Target, a ferritin-like domain-containing protein from Rhizobiaceae: MQSLSELFEHTLRDVYFAENEIAKSLPKVSKAVKSAELKKALDAHLDETKGQIETLKKVFKTINVKPAGEKCDAAEGLLKEADGIIDEGKGVALDAGVLAACQAVEHYEIARYGSLREWAKVLGNEEAHVLLSEILDQEKAANNVLTNLAVSKINH

Starting binder, an 89-residue minibinder: SRARERMRERGRRLADRIAEKYGSDELYEIFRDYADDMADARDDRGIEEASERFGDRIGRRPDSRRFFADFLRFAALFIRLALRALAAQ

Predicted starting complex, target first:
């Protein structure tokens, strides 16, 4: 049976993997989308994602663990699936497809970081709790930007 | 429409295979519900709301990395199908 500490570490490795895959995918996705406002939002999200990777490294340090290897098998990762959406975008609204995929991933991350933040508090790891709360706030803000774009610009 | 009916049927078959692969009735429900929501979507916002719900439900599972590739592949497929259905209405 996994302890809460082990669950925290495994989930931390999962989000670290996801953030690195997002950072690899975002430049290609940003280049492919048509809306300047969506491109700007994706470029800003890349900067935030890079910052979140650095913050996650600090969280790993709080539990005396080296960050999970960045050599996770990318053949099954976000980059491959993002390419599929771009390639399949012909005859379909590419920007709408990208936006929906980004929001699926953002909500996945919001759920994961919510769990991590709660578990850091239960484990008495105050430094991790603060760092993870900062990331969670950023993900929620990024989602709000995407939602506003969906309502006002891309869906019209 | 018949395209939307085919989406629901395909979604149930794929959700069943995912549920068998991972031994989880809950995954059947999560993936099936997403396919149904996408088949029912009548505008881009409906597609986005369904996709947000799917991501949230998957992310809440502690073991979600095991099926992260299936999550993304399923989302990419049904986003494409739903956008095609919207273009045809």
């Amino acid at each position: 049976m996994q302890s809460l500490s082990e669950l925290f570490e495994h989930t931390l490795r999962d989000v670290y993997f996801a953030e690195n895959e997002i950072a690899k995918s975002l430049p290609k996705v940003s280049k492919a989308v048509k809306s300047a406002e969506l491109k700007k939002a994706l470029d800003a999200h890349l900067d935030e994602t890079k910052g979140q990777i650095e913050t996650l490294k600090k969280v790993f340090k709080t539990i005396n663990v080296k960050p999970a290897g960045e050599k996770c098998d990318a053949a099954e990762g976000l980059l491959k699936e993002a390419d599929g959406i771009i390639d399949e975008g012909k005859g379909v609204a590419l920007d709408a497809g990208v936006l929906a995929a980004c929001q699926a991933v953002e909500h996945y991350e919001i759920a994961r970081y919510g769990s991590l933040r709660e578990w850091a508090k239960v484990l008495g790891n105050e430094e991790a709790h603060v760092l993870l709360s900062e990331i969670l706030d950023q993900e929620k803000a990024a989602n709000n930007v995407l939602t506003n774009l969906a309502v006002s610009k891309i869906n019209h | 429409s018949r395209a939307r009916e085919r989406m629901r049927e395909r979604g149930r078959r794929l959700a069943d295979r995912i549920a068998e692969k991972y031994g989880s009735d809950e995954l059947y429900e999560i993936f099936r519900d997403y396919a149904d929501d996408m088949a029912d979507a009548r505008d881009d916002r409906g597609i986005e709301e369904a996709s947000e719900r799917f991501g949230d439900r998957i992310g809440r599972r502690p073991d979600s990395r095991r099926f992260f590739a299936d999550f993304l592949r399923f989302a990419a497929l049904f986003i494409r199908l739903a956008l095609r259905a919207l273009a045809a209405q």

The site is a largely helical face of the target. The binder's third helix lies along target Ala100, Gln103, His107 and Tyr108, and its fourth covers target Leu78, Ile85 and several alanines. The loop between them reaches target Asp14 and Arg112.

All structures and effects on binding here are computed, not measured. Each trial modifies the template, the best design so far.

## Trial 1

Changing glutamate 52 to asparagine, glycine 59 to glutamine and serine 64 to aspartate is computed to be strongly unfavorable. In the template, binder Glu52 hydrogen-bonds to target Gln103, Ser64 hydrogen-bonds to target Tyr108 and Arg112, and Gly59 sits near those last two. The variant has no reliable placement, so the loss cannot be traced to one change.

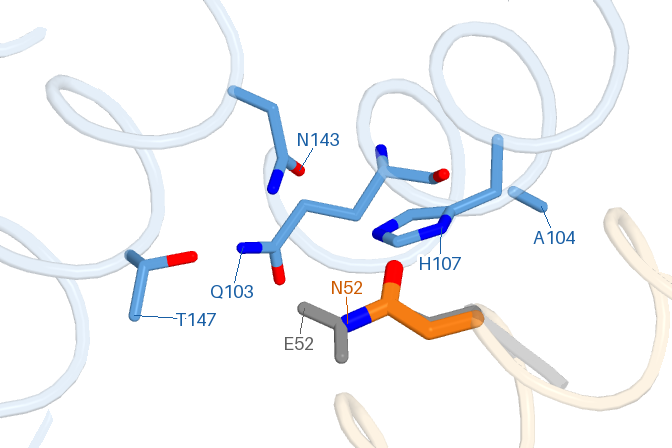
Glutamate 52 to asparagine, overlaid on the template's pose near target Gln103 and His107, with the old side chain gray, the new one orange and target residues blue. Here and below, any dashes link polar atoms that lie close in one sampled model; the text follows the consensus of the predictions, so the two can differ.

## Trial 2

With arginine 65 changed to glutamine, the binder is predicted to bind much more weakly. The loop arginine forms a salt bridge with target Asp14 and rests against target Phe17. Glutamine instead meets target Ser3 and Leu7 in a different binding pose, suggesting that the positive charge helps locate this loop.

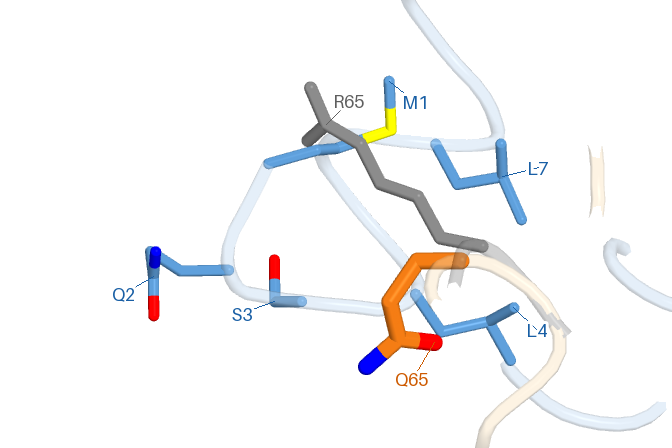
Arginine 65 to glutamine near target Ser3 and Leu7, with the template overlaid on the new pose.

## Trial 3

This trial changes glutamate 48 to asparagine, isoleucine 58 to valine and arginine 84 to phenylalanine, and predicted affinity falls. Binder Glu48 packs against target Ala100 and Gln103, which the shorter asparagine only grazes. Val58 keeps the contact with target Tyr108, while Phe84 loses the arginine's faint contact with target Glu88. Thinner packing at 48 may contribute, though it is not isolated.

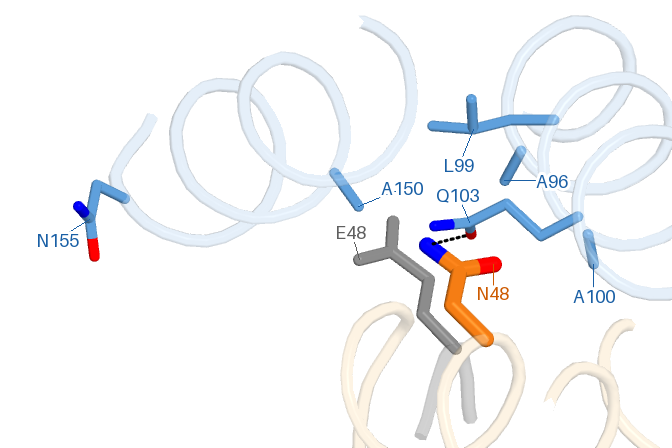
Glutamate 48 to asparagine near target Leu99, Ala100 and Gln103.

## Trial 4

Phenylalanine 68 to proline, leucine 72 to lysine and arginine 80 to histidine together come out far behind in the prediction. In the template, these fourth-helix residues cover target Leu78 and Tyr108 and form a salt bridge with target Glu88. The variant binds in another pose, with Lys72 pairing with target Asp14 and the other two making little contact. Removing hydrophobic side chains and placing proline in a helix are both plausible costs.

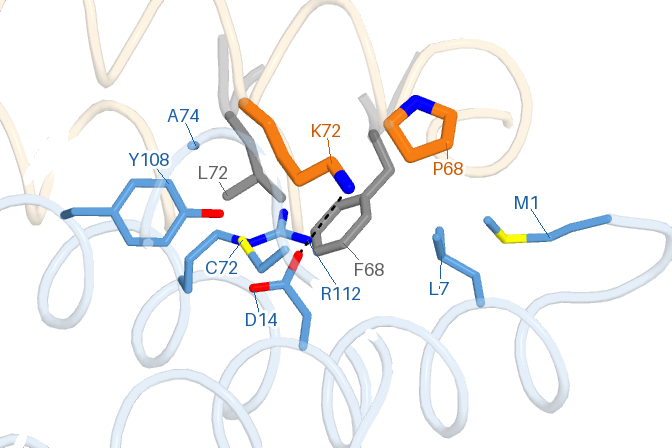
Leucine 72 to lysine and phenylalanine 68 to proline near target Leu7, Asp14 and Arg112, with the template overlaid on the new pose.

## Trial 5

Predicted binding is much weaker when glycine 55 becomes tyrosine. This third-helix glycine faces target Ala104, His107 and Tyr108, and the variant finds no dependable pose. There is probably too little room between the helices for an aromatic ring.

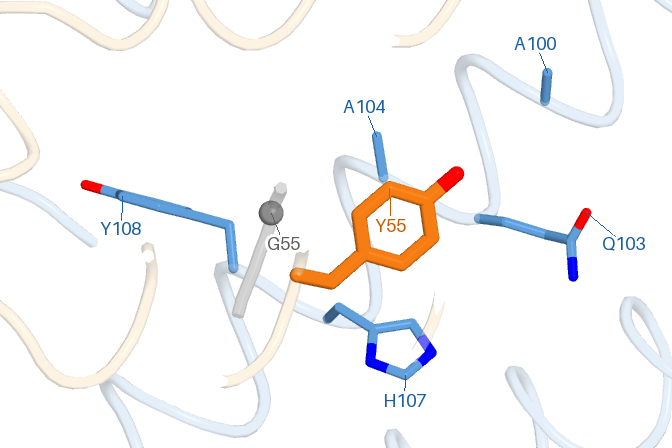
Glycine 55 to tyrosine near target Ala104, His107 and Tyr108.

## Trial 6

Aspartate 44 to glutamate, arginine 45 to tyrosine and arginine 80 to asparagine lower predicted affinity sharply. Binder Glu44 and Tyr45 gain packing on target Ile154, and the tyrosine also reaches target Val151. However, Asn80 loses the salt bridge to target Glu88, the pose shifts, and binder Leu72 leaves target Leu78. The gains on the third helix apparently cannot offset the losses on the fourth.

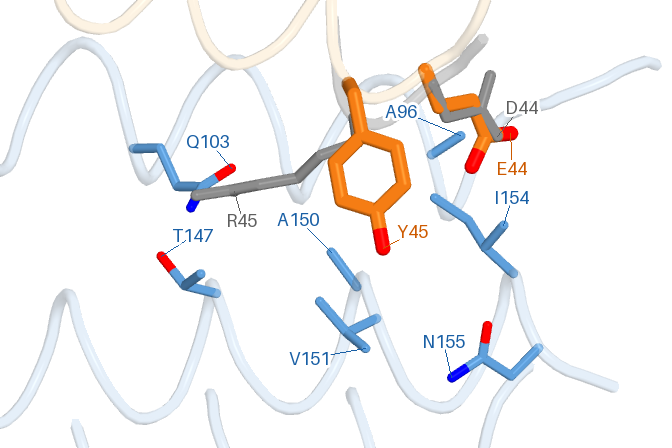
Arginine 45 to tyrosine and aspartate 44 to glutamate near target Val151 and Ile154.

## Trial 7

The variant with aspartate 44 to serine, glutamate 52 to serine and aspartate 56 to leucine comes out behind in the prediction. Binder Ser52 hydrogen-bonds to target His107 but gives up target Gln103. Leu56 adds packing on target His107 and Ala111, and Ser44 remains peripheral. The lost Gln103 bond may matter, but the changes are not separated.

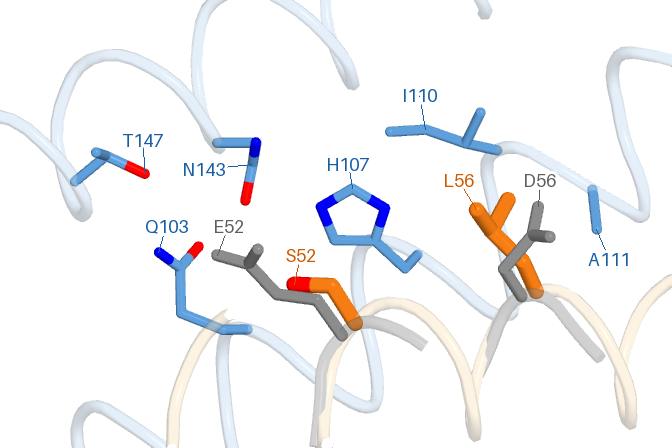
Glutamate 52 to serine and aspartate 56 to leucine near target Gln103, His107 and Ala111.

## Trial 8

Changing alanine 76 to methionine is computed to be highly unfavorable. The alanine packs against target Ile85 from the fourth helix, whereas the methionine variant cannot be placed with confidence. A snug fit that excludes a long side chain is a likely explanation.

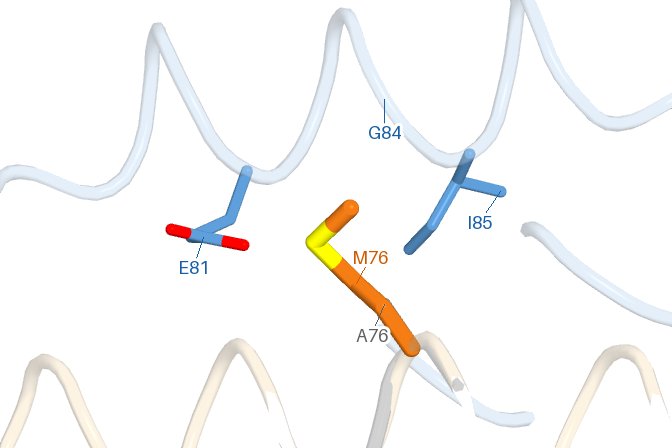
Alanine 76 to methionine near target Glu81, Gly84 and Ile85, overlaid on the template's pose.

## Trial 9

With glutamate 48 changed to isoleucine, the binder is predicted to bind more tightly. Isoleucine keeps the packing on target Ala100 and Gln103 and extends it to target Leu99 and Ala150. This mostly nonpolar patch seems to suit a branched hydrocarbon better than a carboxylate or the short amide of trial 3. Elsewhere, binder Arg65 trades contact with target Phe17 for a hydrogen bond to the backbone of target Glu70. This variant becomes the template.

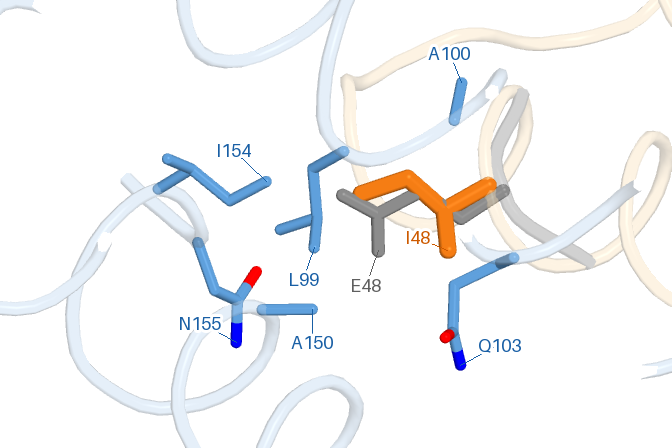
Glutamate 48 to isoleucine near target Leu99, Ala100, Gln103 and Ala150.

## Trial 10

Predicted affinity falls steeply on changing glutamate 52 to methionine. Methionine still touches target Gln103 but cannot replace the hydrogen bond, and packing on target His107 disappears. Binder Ser64 also loses its hold on target Tyr108. This single change suggests that position 52 needs both reach and a polar tip, consistent with the shorter replacements in trials 1 and 7.

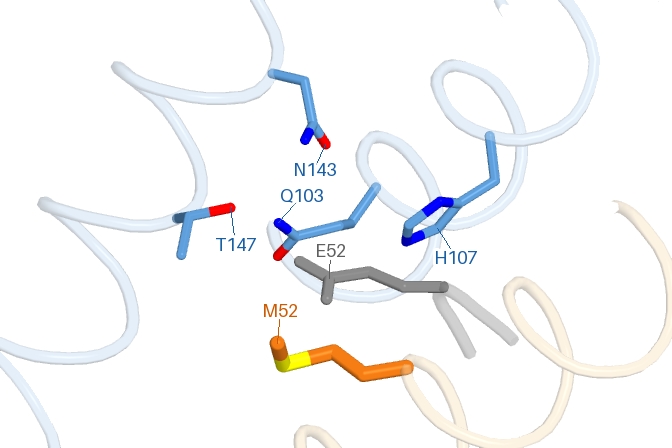
Glutamate 52 to methionine near target Gln103 and His107.

## Trial 11

Phenylalanine 67 to histidine, alanine 69 to glycine and leucine 72 to phenylalanine together come out ahead in the prediction. Binder Phe67 has no stable contact, but His67 hydrogen-bonds to target Tyr108 and, through its backbone, to target Asp14. Phe72 extends the leucine's contact with target Leu78 to Glu81 and Val105, while Gly69 gives up packing on target Ala74.

The loop's contacts reorganize: binder Ser64 releases target Arg112, and binder Phe68 gains target Asp14 and Phe17. New hydrogen bonds and broader packing could both help, so no single change earns the credit. All three enter the template.

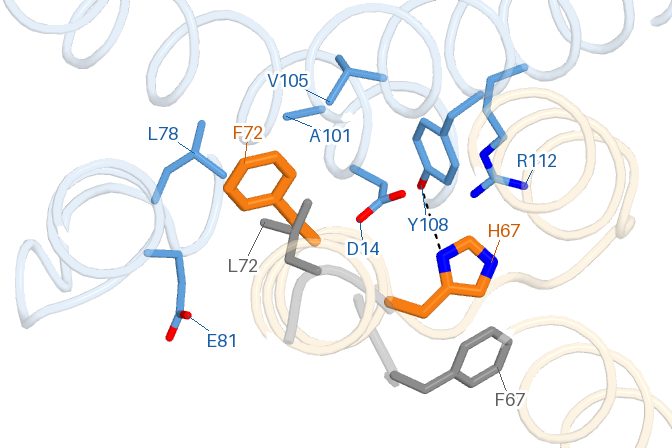
Leucine 72 to phenylalanine and phenylalanine 67 to histidine near target Asp14, Leu78, Val105 and Tyr108.

## Trial 12

Alanine 75 to leucine makes predicted binding much weaker. This fourth-helix alanine has no stable target contact. Leucine reaches target Tyr108, but in a different pose, so its bulk may disrupt the existing fit.

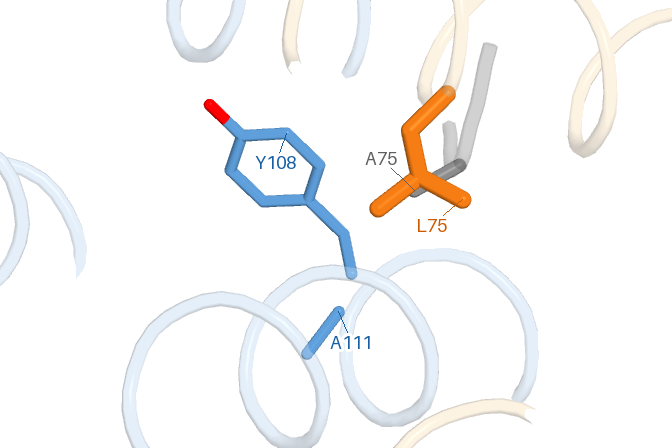
Alanine 75 to leucine near target Tyr108 and Ala111, with the template overlaid on the new pose.

## Trial 13

Changing aspartate 16 to glutamate leaves the design far behind in the prediction. The aspartate lies in the binder's first helix, with no lasting target contact, yet the variant has no reliable pose. The contacts do not explain this result.

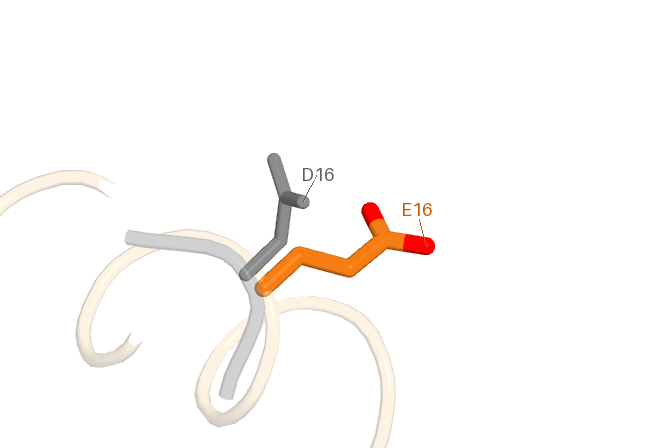
Aspartate 16 to glutamate, overlaid on the template's pose, with no target residue close enough to draw.

## Trial 14

With glutamate 52 to methionine, arginine 60 to alanine and leucine 81 to glutamate, the binder is predicted to bind far more weakly. No confident placement emerges. In the template, binder Arg60 only brushes target Ala111, and Leu81 makes no steady contact. Met52 is already costly alone in trial 10, so it may account for much of the loss.

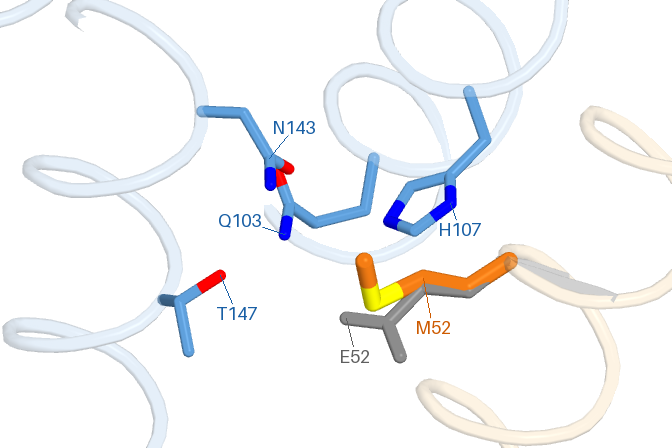
Glutamate 52 to methionine near target Gln103 and His107, overlaid on the template's pose.

## Trial 15

Arginine 61 to methionine is computed to be very unfavorable. The backbone of this loop arginine hydrogen-bonds to target Arg112. With methionine, that contact vanishes and the pose changes. Since methionine has the same backbone, the arginine side chain may act indirectly by supporting the loop's shape.

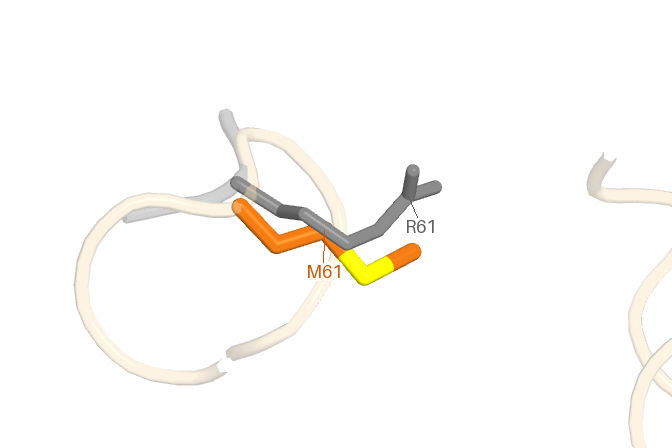
Arginine 61 to methionine, with the template overlaid on the new pose and no target residue close enough to draw.

## The final design

The best design comes from trial 11 and carries glutamate 48 to isoleucine, phenylalanine 67 to histidine, alanine 69 to glycine and leucine 72 to phenylalanine. It is predicted to bind much more tightly than the start, with a confidently modelled interface.

Final sequence: SRARERMRERGRRLADRIAEKYGSDELYEIFRDYADDMADARDDRGIIEASERFGDRIGRRPDSRRHFGDFFRFAALFIRLALRALAAQ

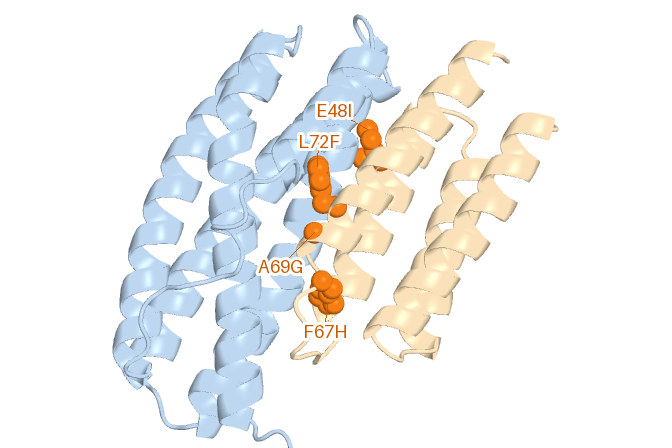
The final complex, with the target pale blue, the binder pale orange and side chains that differ from the start as orange spheres.

The predictions favor a hydrophobic center with polar contacts around it. On the binder's third helix, they favor a nonpolar side chain at 48 against target Leu99 and Ala100, and glutamate at 52 for target Gln103 and His107. On the fourth, the preferred design spreads Phe68, Phe71 and Phe72 over target Leu78, Val105 and Tyr108, with Ile79 against target Ala100 and Ala101 and arginines at 80 and 84 beside target Glu88. In the loop, it keeps Arg61 and Arg65 and uses His67 to engage target Asp14 and Tyr108, although His67 and Phe72 are supported only as part of a combined change.

The predictions disfavor bulky side chains at binder positions 55, 75 and 76, losing the polar tip at 52, and the neutral replacements tried at 61 and 65. New contacts that come with a displaced pose consistently go with weaker predicted binding.